Reshaping a minibinder against the putative cysteine protease YraA

The surface of YraA that this binder covers has three parts: a helix mixing charged and hydrophobic side chains, a glycine-rich strand with its adjoining loop, and a short helical patch from later in the chain. A 63-residue minibinder lies across them, using two helices and an N-terminal loop. Every structure and every effect on binding described here is computed from a model of the complex, and none is measured.

Target sequence: MSKPAIACVIAPEKFRDEELFVPKATFEKAGYRTLIASTRIGTASGMLGGFATATCPISDLKAADLAALVVVGGSGAHAHLWGHAALHALVREMANAGKPVAAICISPAVLARAGILKGRKATVFKDRASIAELEKGEAVYEPRTCIVDGNIITASGPEAAAEFADEILRLLKAQSL

Starting binder: DDPDFYNEEYAEKMLESHRSEVRKVPDPEERKRLKKQYRRYMKRLFPDMKDFDKYWDKYFGDL

This is the structural model for those sequences.
Amino acid sequence: MSKPAIACVIAPEKFRDEELFVPKATFEKAGYRTLIASTRIGTASGMLGGFATATCPISDLKAADLAALVVVGGSGAHAHLWGHAALHALVREMANAGKPVAAICISPAVLARAGILKGRKATVFKDRASIAELEKGEAVYEPRTCIVDGNIITASGPEAAAEFADEILRLLKAQSL
Amino acid sequence: DDPDFYNEEYAEKMLESHRSEVRKVPDPEERKRLKKQYRRYMKRLFPDMKDFDKYWDKYFGDL
Repeated sequence: MSKPAIACVIAPEKFRDEELFVPKATFEKAGYRTLIASTRIGTASGMLGGFATATCPISDLKAADLAALVVVGGSGAHAHLWGHAALHALVREMANAGKPVAAICISPAVLARAGILKGRKATVFKDRASIAELEKGEAVYEPRTCIVDGNIITASGPEAAAEFADEILRLLKAQSL
Repeated sequence: DDPDFYNEEYAEKMLESHRSEVRKVPDPEERKRLKKQYRRYMKRLFPDMKDFDKYWDKYFGDL
């Protein structure tokens, strides 16, 4: 049987390029299998003109098959991911399983909307709408580049992508996943 | 939008991820097209990167 994958969830358009490509390389170099998921199978486009192929729709992801869930940001996350019910359910399933749940840029709002940030320290991209989502989700918002609280990892944006990936790996290694 | 955090480490990780994606494509003509698109993209993102061709060849010289 193959090892469980790290799922990298991106919007089908306007995902933030560095927030996918930097962590993905970090995970693969450490020996983890990655998969790219979006709202549909096919080519997704990045904010900076990059592109990647999603091989699985979010609705087909199962927590049992995943080592970690990573929600990539970018302006497209607002339009396509913040309100995505299957993604919220997956976030809850991963959290309930004690598996790493990570989100970067504006995508910590997904975790807040899923209800897993109540009383948890978290960060997010420093804009009013994203911070308001964390507050509505009863998170303890802190304006830092990367925060680890239990199995939850949040980061502020592309400048934090390398640190974000490293903290996810550290948690995975501690869980022997 | 914030080039001060773009550095050679980020560029190498992005190149490594792009190599991984290109290798998954079975059609050689499509791999060639994607390789050209990624090269153009990476040069645009890192216009002042010294030794870009050396880094490019490290990750794509055998593709």

Mutations are always in the binder. Each trial is compared with the baseline, the best design up to that point.

What do p.Glu16Val and p.Glu21Pro do together in the first helix?

Prediction: The calculation strongly disfavors the pair. In the baseline, binder Glu16 rests against target Ala25, and binder Glu21 forms a salt bridge with target Lys24. The variant cannot be placed reliably on the target. Proline removes the charge and tends to disrupt helices, a plausible cause, although valine may contribute.

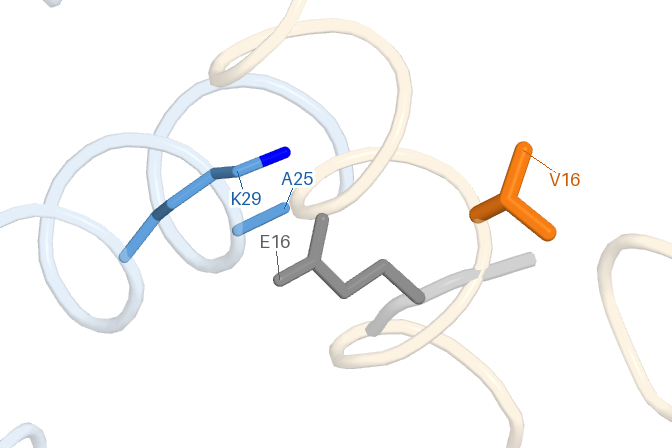
The p.Glu16Val site, laid onto the earlier design's pose near target Ala25 and Lys29, with the old side chain gray, the new one orange and target residues blue. In every panel, a dashed line is a polar contact in that particular model; a bond that most other predictions lack is treated as absent in the text.

What follows from p.Tyr6Phe with p.Lys13Val?

Prediction: A much weaker binder is expected, with no dependable bound position. Tyr6, in the binder's loop, hydrogen-bonds to target Glu18. Lys13, in its first helix, lies against target Val22 and Ala25 and hydrogen-bonds to Thr26. Neither new side chain can make such bonds, and valine suits helices poorly, so either mutation could be responsible.

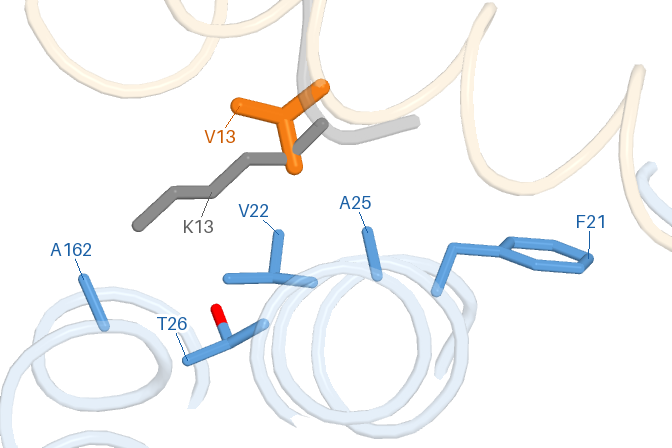
The p.Lys13Val site with target Phe21, Val22, Ala25 and Thr26.

How does p.Tyr10Glu fare alongside p.Glu21Pro?

Prediction: Binding is predicted to diminish sharply, and the model settles on no convincing complex. In the baseline's first helix, Tyr10 lies against target Glu18, Val22 and Ala161 and hydrogen-bonds to the backbone around Pro158. Glutamate would bring negative charge to an acidic neighborhood, but the proline again prevents a separate verdict.

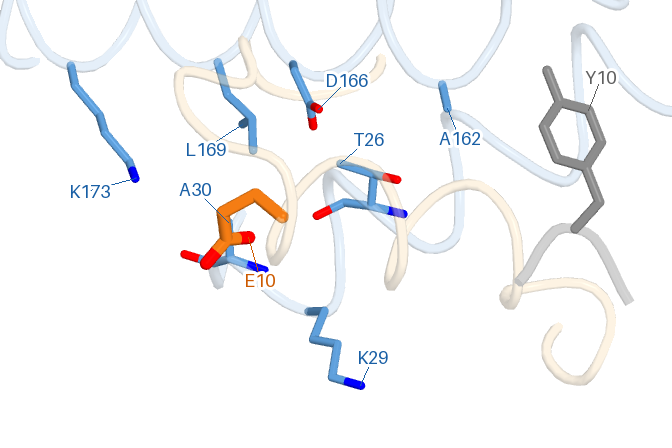
The p.Tyr10Glu site, laid onto the earlier design's pose, with target residues including Thr26, Lys29, Ala162 and Asp166.

What does p.Phe5Tyr do in the N-terminal loop?

Prediction: The calculation strongly favors it, and it enters the baseline. Like phenylalanine, tyrosine sits against target Pro158 and Glu159, but it also reaches target Glu18 and hydrogen-bonds to it. Binder Tyr10 meanwhile loses its backbone bond to target Ala162. The added hydroxyl plausibly suits this acidic spot, though its bond comes and goes in later models and may not be the whole explanation.

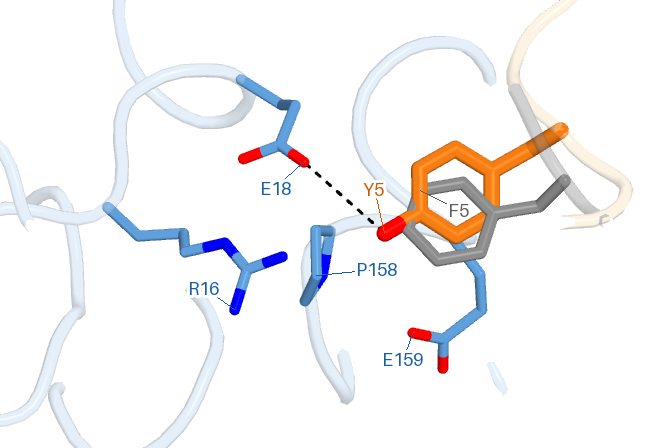
The p.Phe5Tyr site with target Arg16, Glu18, Pro158 and Glu159.

What happens with p.Lys13Leu and p.Leu34Met, one in each helix?

Prediction: This variant is expected to be a stronger binder, and both mutations are carried forward. Leu13 covers target Val22 and Ala25 as lysine did, while Met34 takes over the contact with target Phe51. Binder Met14, Glu16 and Glu21 gain contacts with target Glu18, Lys29 and Ala52, respectively, and Glu21 stops packing against target Lys24. Leucine may match its nonpolar partners better than lysine, but flexible methionine could equally account for the gain.

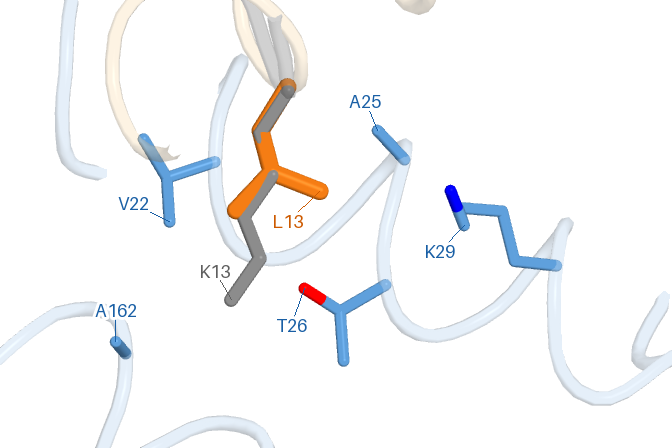
The p.Lys13Leu site with target Val22, Ala25, Thr26 and Lys29.

And p.Glu16Ala with p.His18Leu, both in the first helix?

Prediction: The pair is predicted to boost binding and joins the baseline. Binder Glu16 lay against target Ala25 and Lys29, whereas alanine only grazes Ala25. Leu18 replaces histidine against target Phe21. No new partner is gained, so the benefit may come from a more hydrophobic contact with that ring, or from the helix-forming tendency of both new residues.

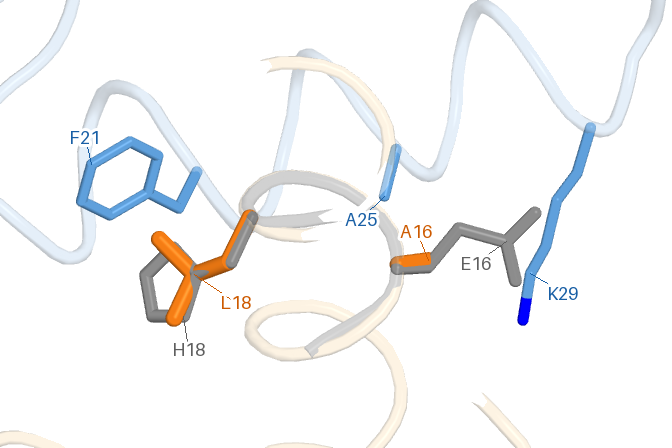
The p.Glu16Ala and p.His18Leu sites with target Phe21, Ala25 and Lys29.

What comes of combining p.Ser17Ala with p.Asp48Thr?

Prediction: The combination is heavily disfavored by the calculation. Ser17, in the binder's first helix, hydrogen-bonds to the backbone of target Phe21 and Ala25. Alanine still touches Phe21 but cannot make those bonds. Binder position 48, in a loop, has no lasting target contact either way. The lost hydroxyl is the more visible suspect, though this trial does not isolate it.

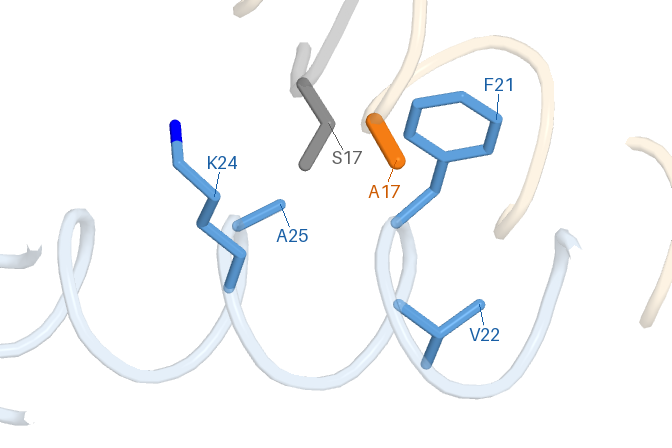
The p.Ser17Ala site with target Phe21, Val22, Lys24 and Ala25.

What is the effect of the charge reversal p.Glu8Arg?

Prediction: Computed binding is essentially unchanged, and the baseline stands. Neither side chain at this position in the first helix keeps contact with the target, which probably explains the indifference.

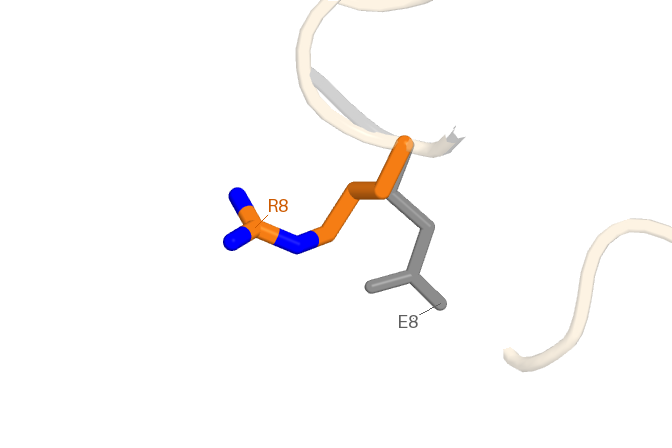
The p.Glu8Arg site, with no target residue near enough to draw.

How does the design respond to p.Tyr10Arg with p.Leu18Gln?

Prediction: It is expected to be a weaker binder. Arg10 keeps the hydrogen bond to the backbone of target Pro158 but gives up tyrosine's packing against Glu18 and Val22. Gln18 still meets target Phe21, now with a polar side chain. Nearby, binder Tyr5 regains its bond to target Glu18, while binder Glu21 lets go of target Ala52 and Thr53. Poorer nonpolar packing at either mutated site could explain the decline.

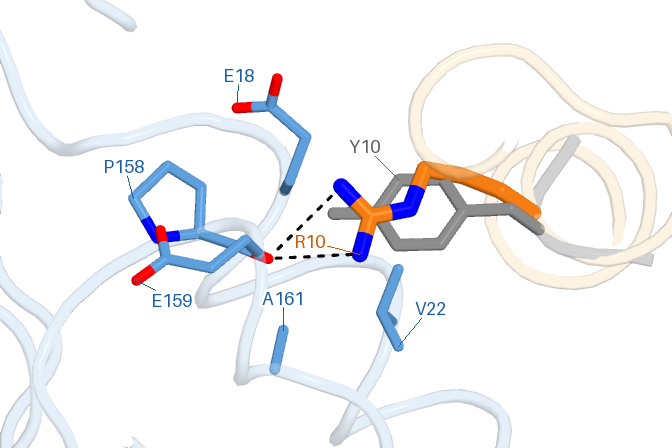
The p.Tyr10Arg site with target Glu18, Val22, Pro158, Glu159 and Ala161.

What about p.Lys32Glu in the second helix?

Prediction: The calculation is neutral, so Lys32 stays. Neither lysine nor glutamate engages the target steadily from here, and the reversed charge apparently matters little.

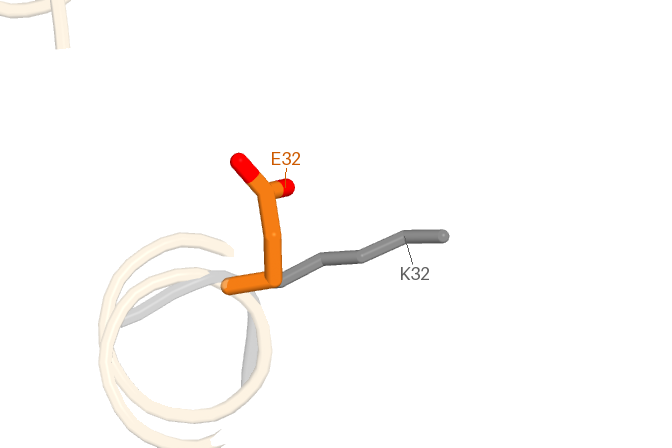
The p.Lys32Glu site, with no target residue within drawing range.

What results from p.Tyr10Val with p.Ser17Ala?

Prediction: Expected binding is about level with the baseline, which is retained. Val10 merely brushes target Val22, and Ala17 loses serine's backbone bonds. Binder Tyr5 bonds to target Glu18 and binder Tyr41 gains contact with target Phe21, while binder Met14 leaves target Glu18. These shifts might compensate, but the contacts do not clearly explain why so much loss is tolerated.

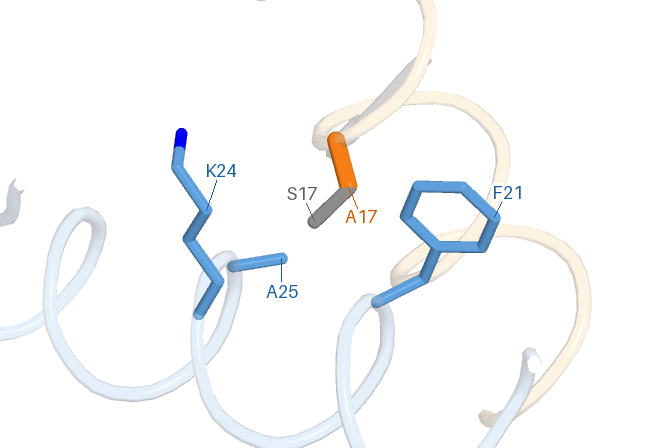
The p.Ser17Ala site with target Phe21, Lys24 and Ala25.

What does p.Tyr41His do in the second helix?

Prediction: It is disfavored by the calculation. Histidine preserves tyrosine's hydrogen bond to target Asp17 and its packing against Asp17, Leu48, Gly49 and Gly50, and even adds a bond to the Leu48 backbone. Elsewhere, binder Lys24 loses its bond to target Thr53 and approaches the like charge of target Lys24. A smaller, more polar ring may cover this glycine-rich surface less well, despite the extra bond.

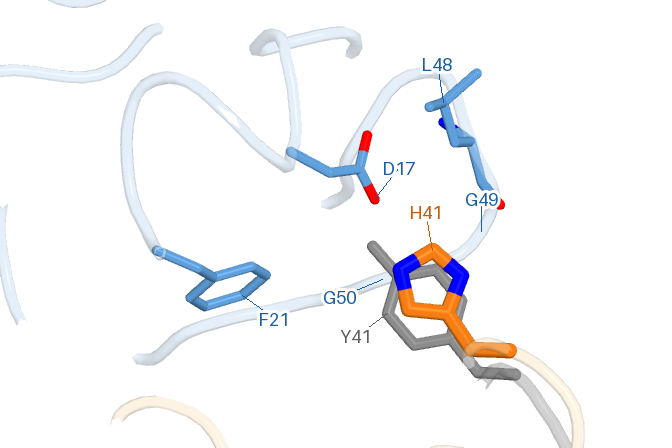
The p.Tyr41His site with target Asp17, Phe21, Leu48, Gly49 and Gly50.

Where do p.Tyr5Arg and p.Leu13Asn lead?

Prediction: Together they are predicted to diminish binding. Arg5 abandons the contacts with target Pro158 and Glu159. Asn13 stays against target Val22 and Ala25 and adds a hydrogen bond to Lys29. Binder Tyr6 and Met14 stop packing against target Glu18, as does binder Tyr41 against target Asp17. The new bond apparently cannot offset the lost packing, and the acidic surroundings do not hold arginine in place.

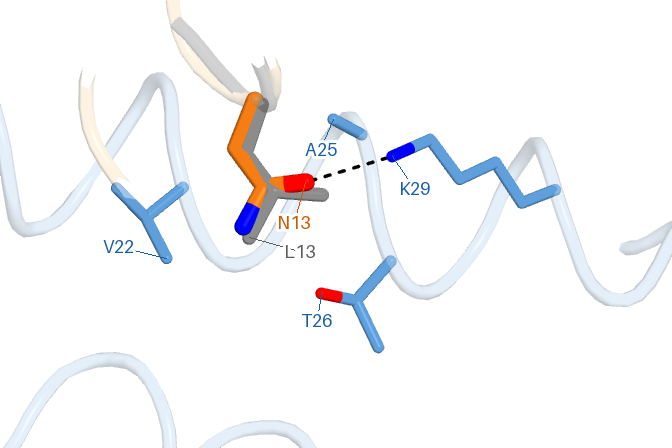
The p.Leu13Asn site with target Val22, Ala25, Thr26 and Lys29.

How does p.Tyr41Phe compare with the baseline?

Prediction: The calculation finds little difference, and tyrosine is kept. Phenylalanine loses the hydrogen bond to target Asp17, but retains the packing and also touches target Phe21. Binder Lys24 shifts just as it did with histidine, so that shift alone is unlikely to explain histidine's penalty. The six-membered ring seems to matter more than its hydroxyl.

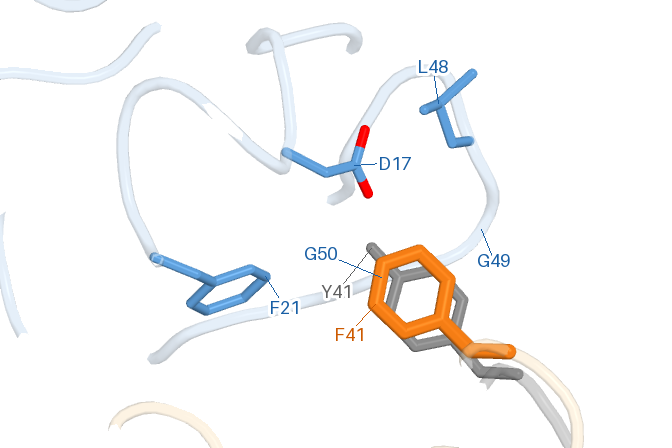
The p.Tyr41Phe site with target Asp17, Phe21, Leu48, Gly49 and Gly50.

What happens when p.Tyr5Leu accompanies p.Glu21Val?

Prediction: A far weaker binder is expected, with no trustworthy placement on the target. The variant removes the ring lying against target Pro158 and Glu159. It also removes the glutamate that pairs with target Lys24, touches Ala52 and bonds to the Thr53 backbone. Either loss could be decisive.

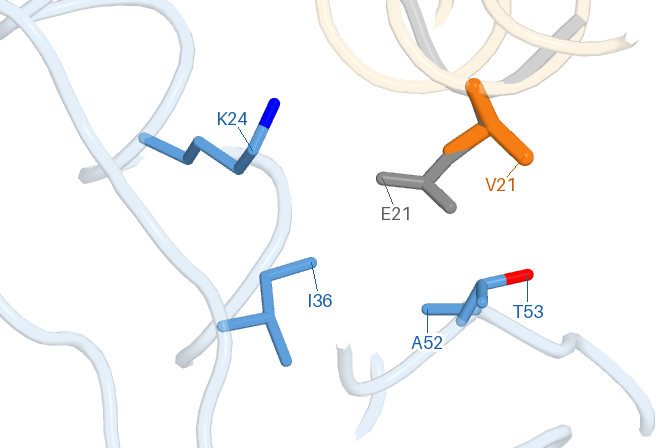
The p.Glu21Val site, laid onto the earlier design's pose, with target Lys24, Ile36, Ala52 and Thr53.

What does p.Ser17Ala do by itself?

Prediction: On its own it is predicted to diminish binding greatly. Alanine sits against target Phe21 and Ala25 without bonding to their backbone. Binder Ser20 gains a bond to target Glu28, but binder Glu21 and Lys24 lose their hold on target Ala52 and Thr53. Serine's hydroxyl probably helps position the helix. That role appears to depend on context, since the same mutation is tolerated alongside p.Tyr10Val.

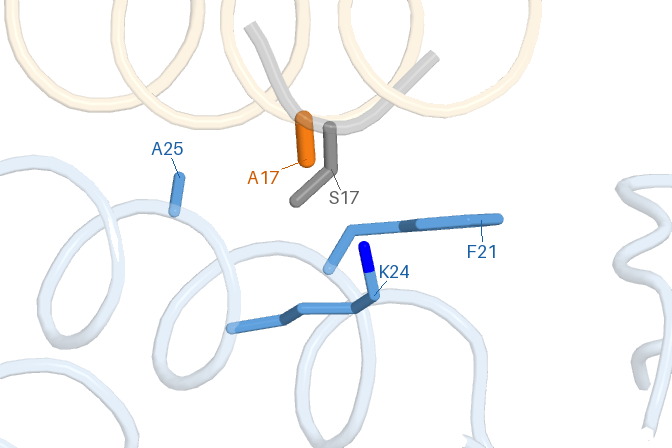
The p.Ser17Ala site with target Phe21, Lys24 and Ala25.

What is the effect of p.Tyr10Asn with p.Tyr41Gly?

Prediction: The calculation strongly disfavors this pair and gives no reliable bound arrangement. Each binder helix loses a ring, one from target Glu18 and Val22, the other from target Asp17 and the stretch from Leu48 to Gly50. Glycine may also loosen the second helix, but the two effects cannot be separated.

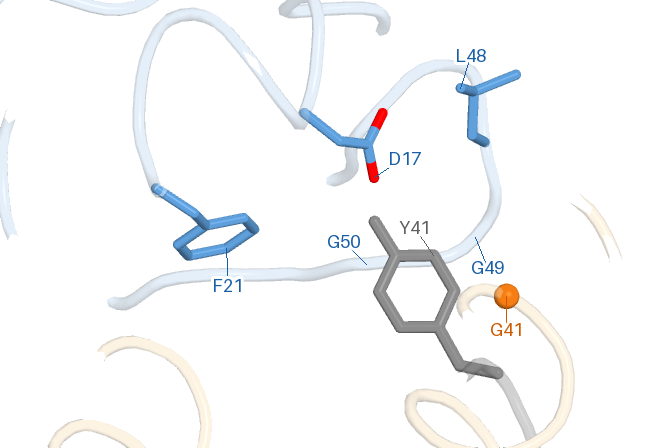
The p.Tyr41Gly site with target Asp17, Phe21, Leu48, Gly49 and Gly50.

The best design overall carries p.Phe5Tyr, p.Lys13Leu, p.Glu16Ala, p.His18Leu and p.Leu34Met. It is expected to be a much stronger binder than the starting design, and its interface is modelled with confidence.

Final binder: DDPDYYNEEYAELMLASLRSEVRKVPDPEERKRMKKQYRRYMKRLFPDMKDFDKYWDKYFGDL

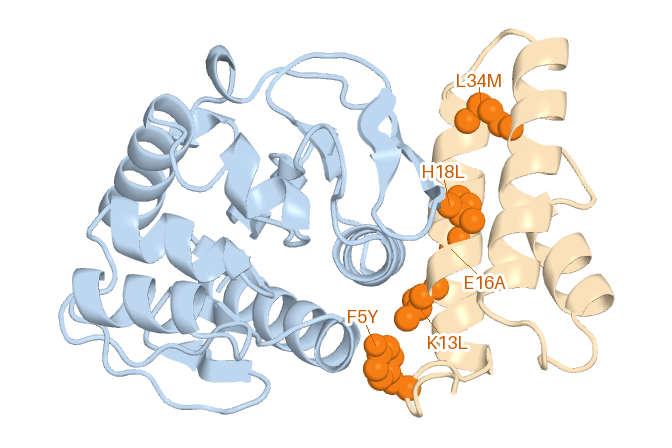
The whole final complex, with the target pale blue, the binder pale orange and side chains that differ from the start as orange spheres.

What, then, does this target want from a binder?

Along the target's helix, the predictions favor tyrosine at binder position 5, beside target Glu18, Pro158 and Glu159, and a small hydroxyl-bearing serine at 17. They also favor a design with leucine at 13 against target Val22 and Ala25, alanine at 16, leucine at 18 against target Phe21, and methionine at 34 against target Phe51, although these arrive in pairs. Over target Leu48 to Gly50, binder position 41 does best with tyrosine or phenylalanine.

Binder Tyr6 and Glu21 look worth keeping for their polar links to target Glu18 and Lys24, though neither is tested alone. Tyr10 is the cautious choice, but valine is tolerated in one combination. Binder Met14, Ser20, Lys24, Gln37, Tyr38, Arg44 and Leu45 complete the modelled interface and remain untested, while positions 8 and 32 accept charge reversal.

The predictions argue against histidine at 41 and against removing the Ser17 hydroxyl by itself. With less certainty, they discourage proline or glycine within the helices, losing the ring at 5, and polar replacements for the leucines at 13 and 18. On this surface, an added hydrogen bond does not reliably make up for poorer packing.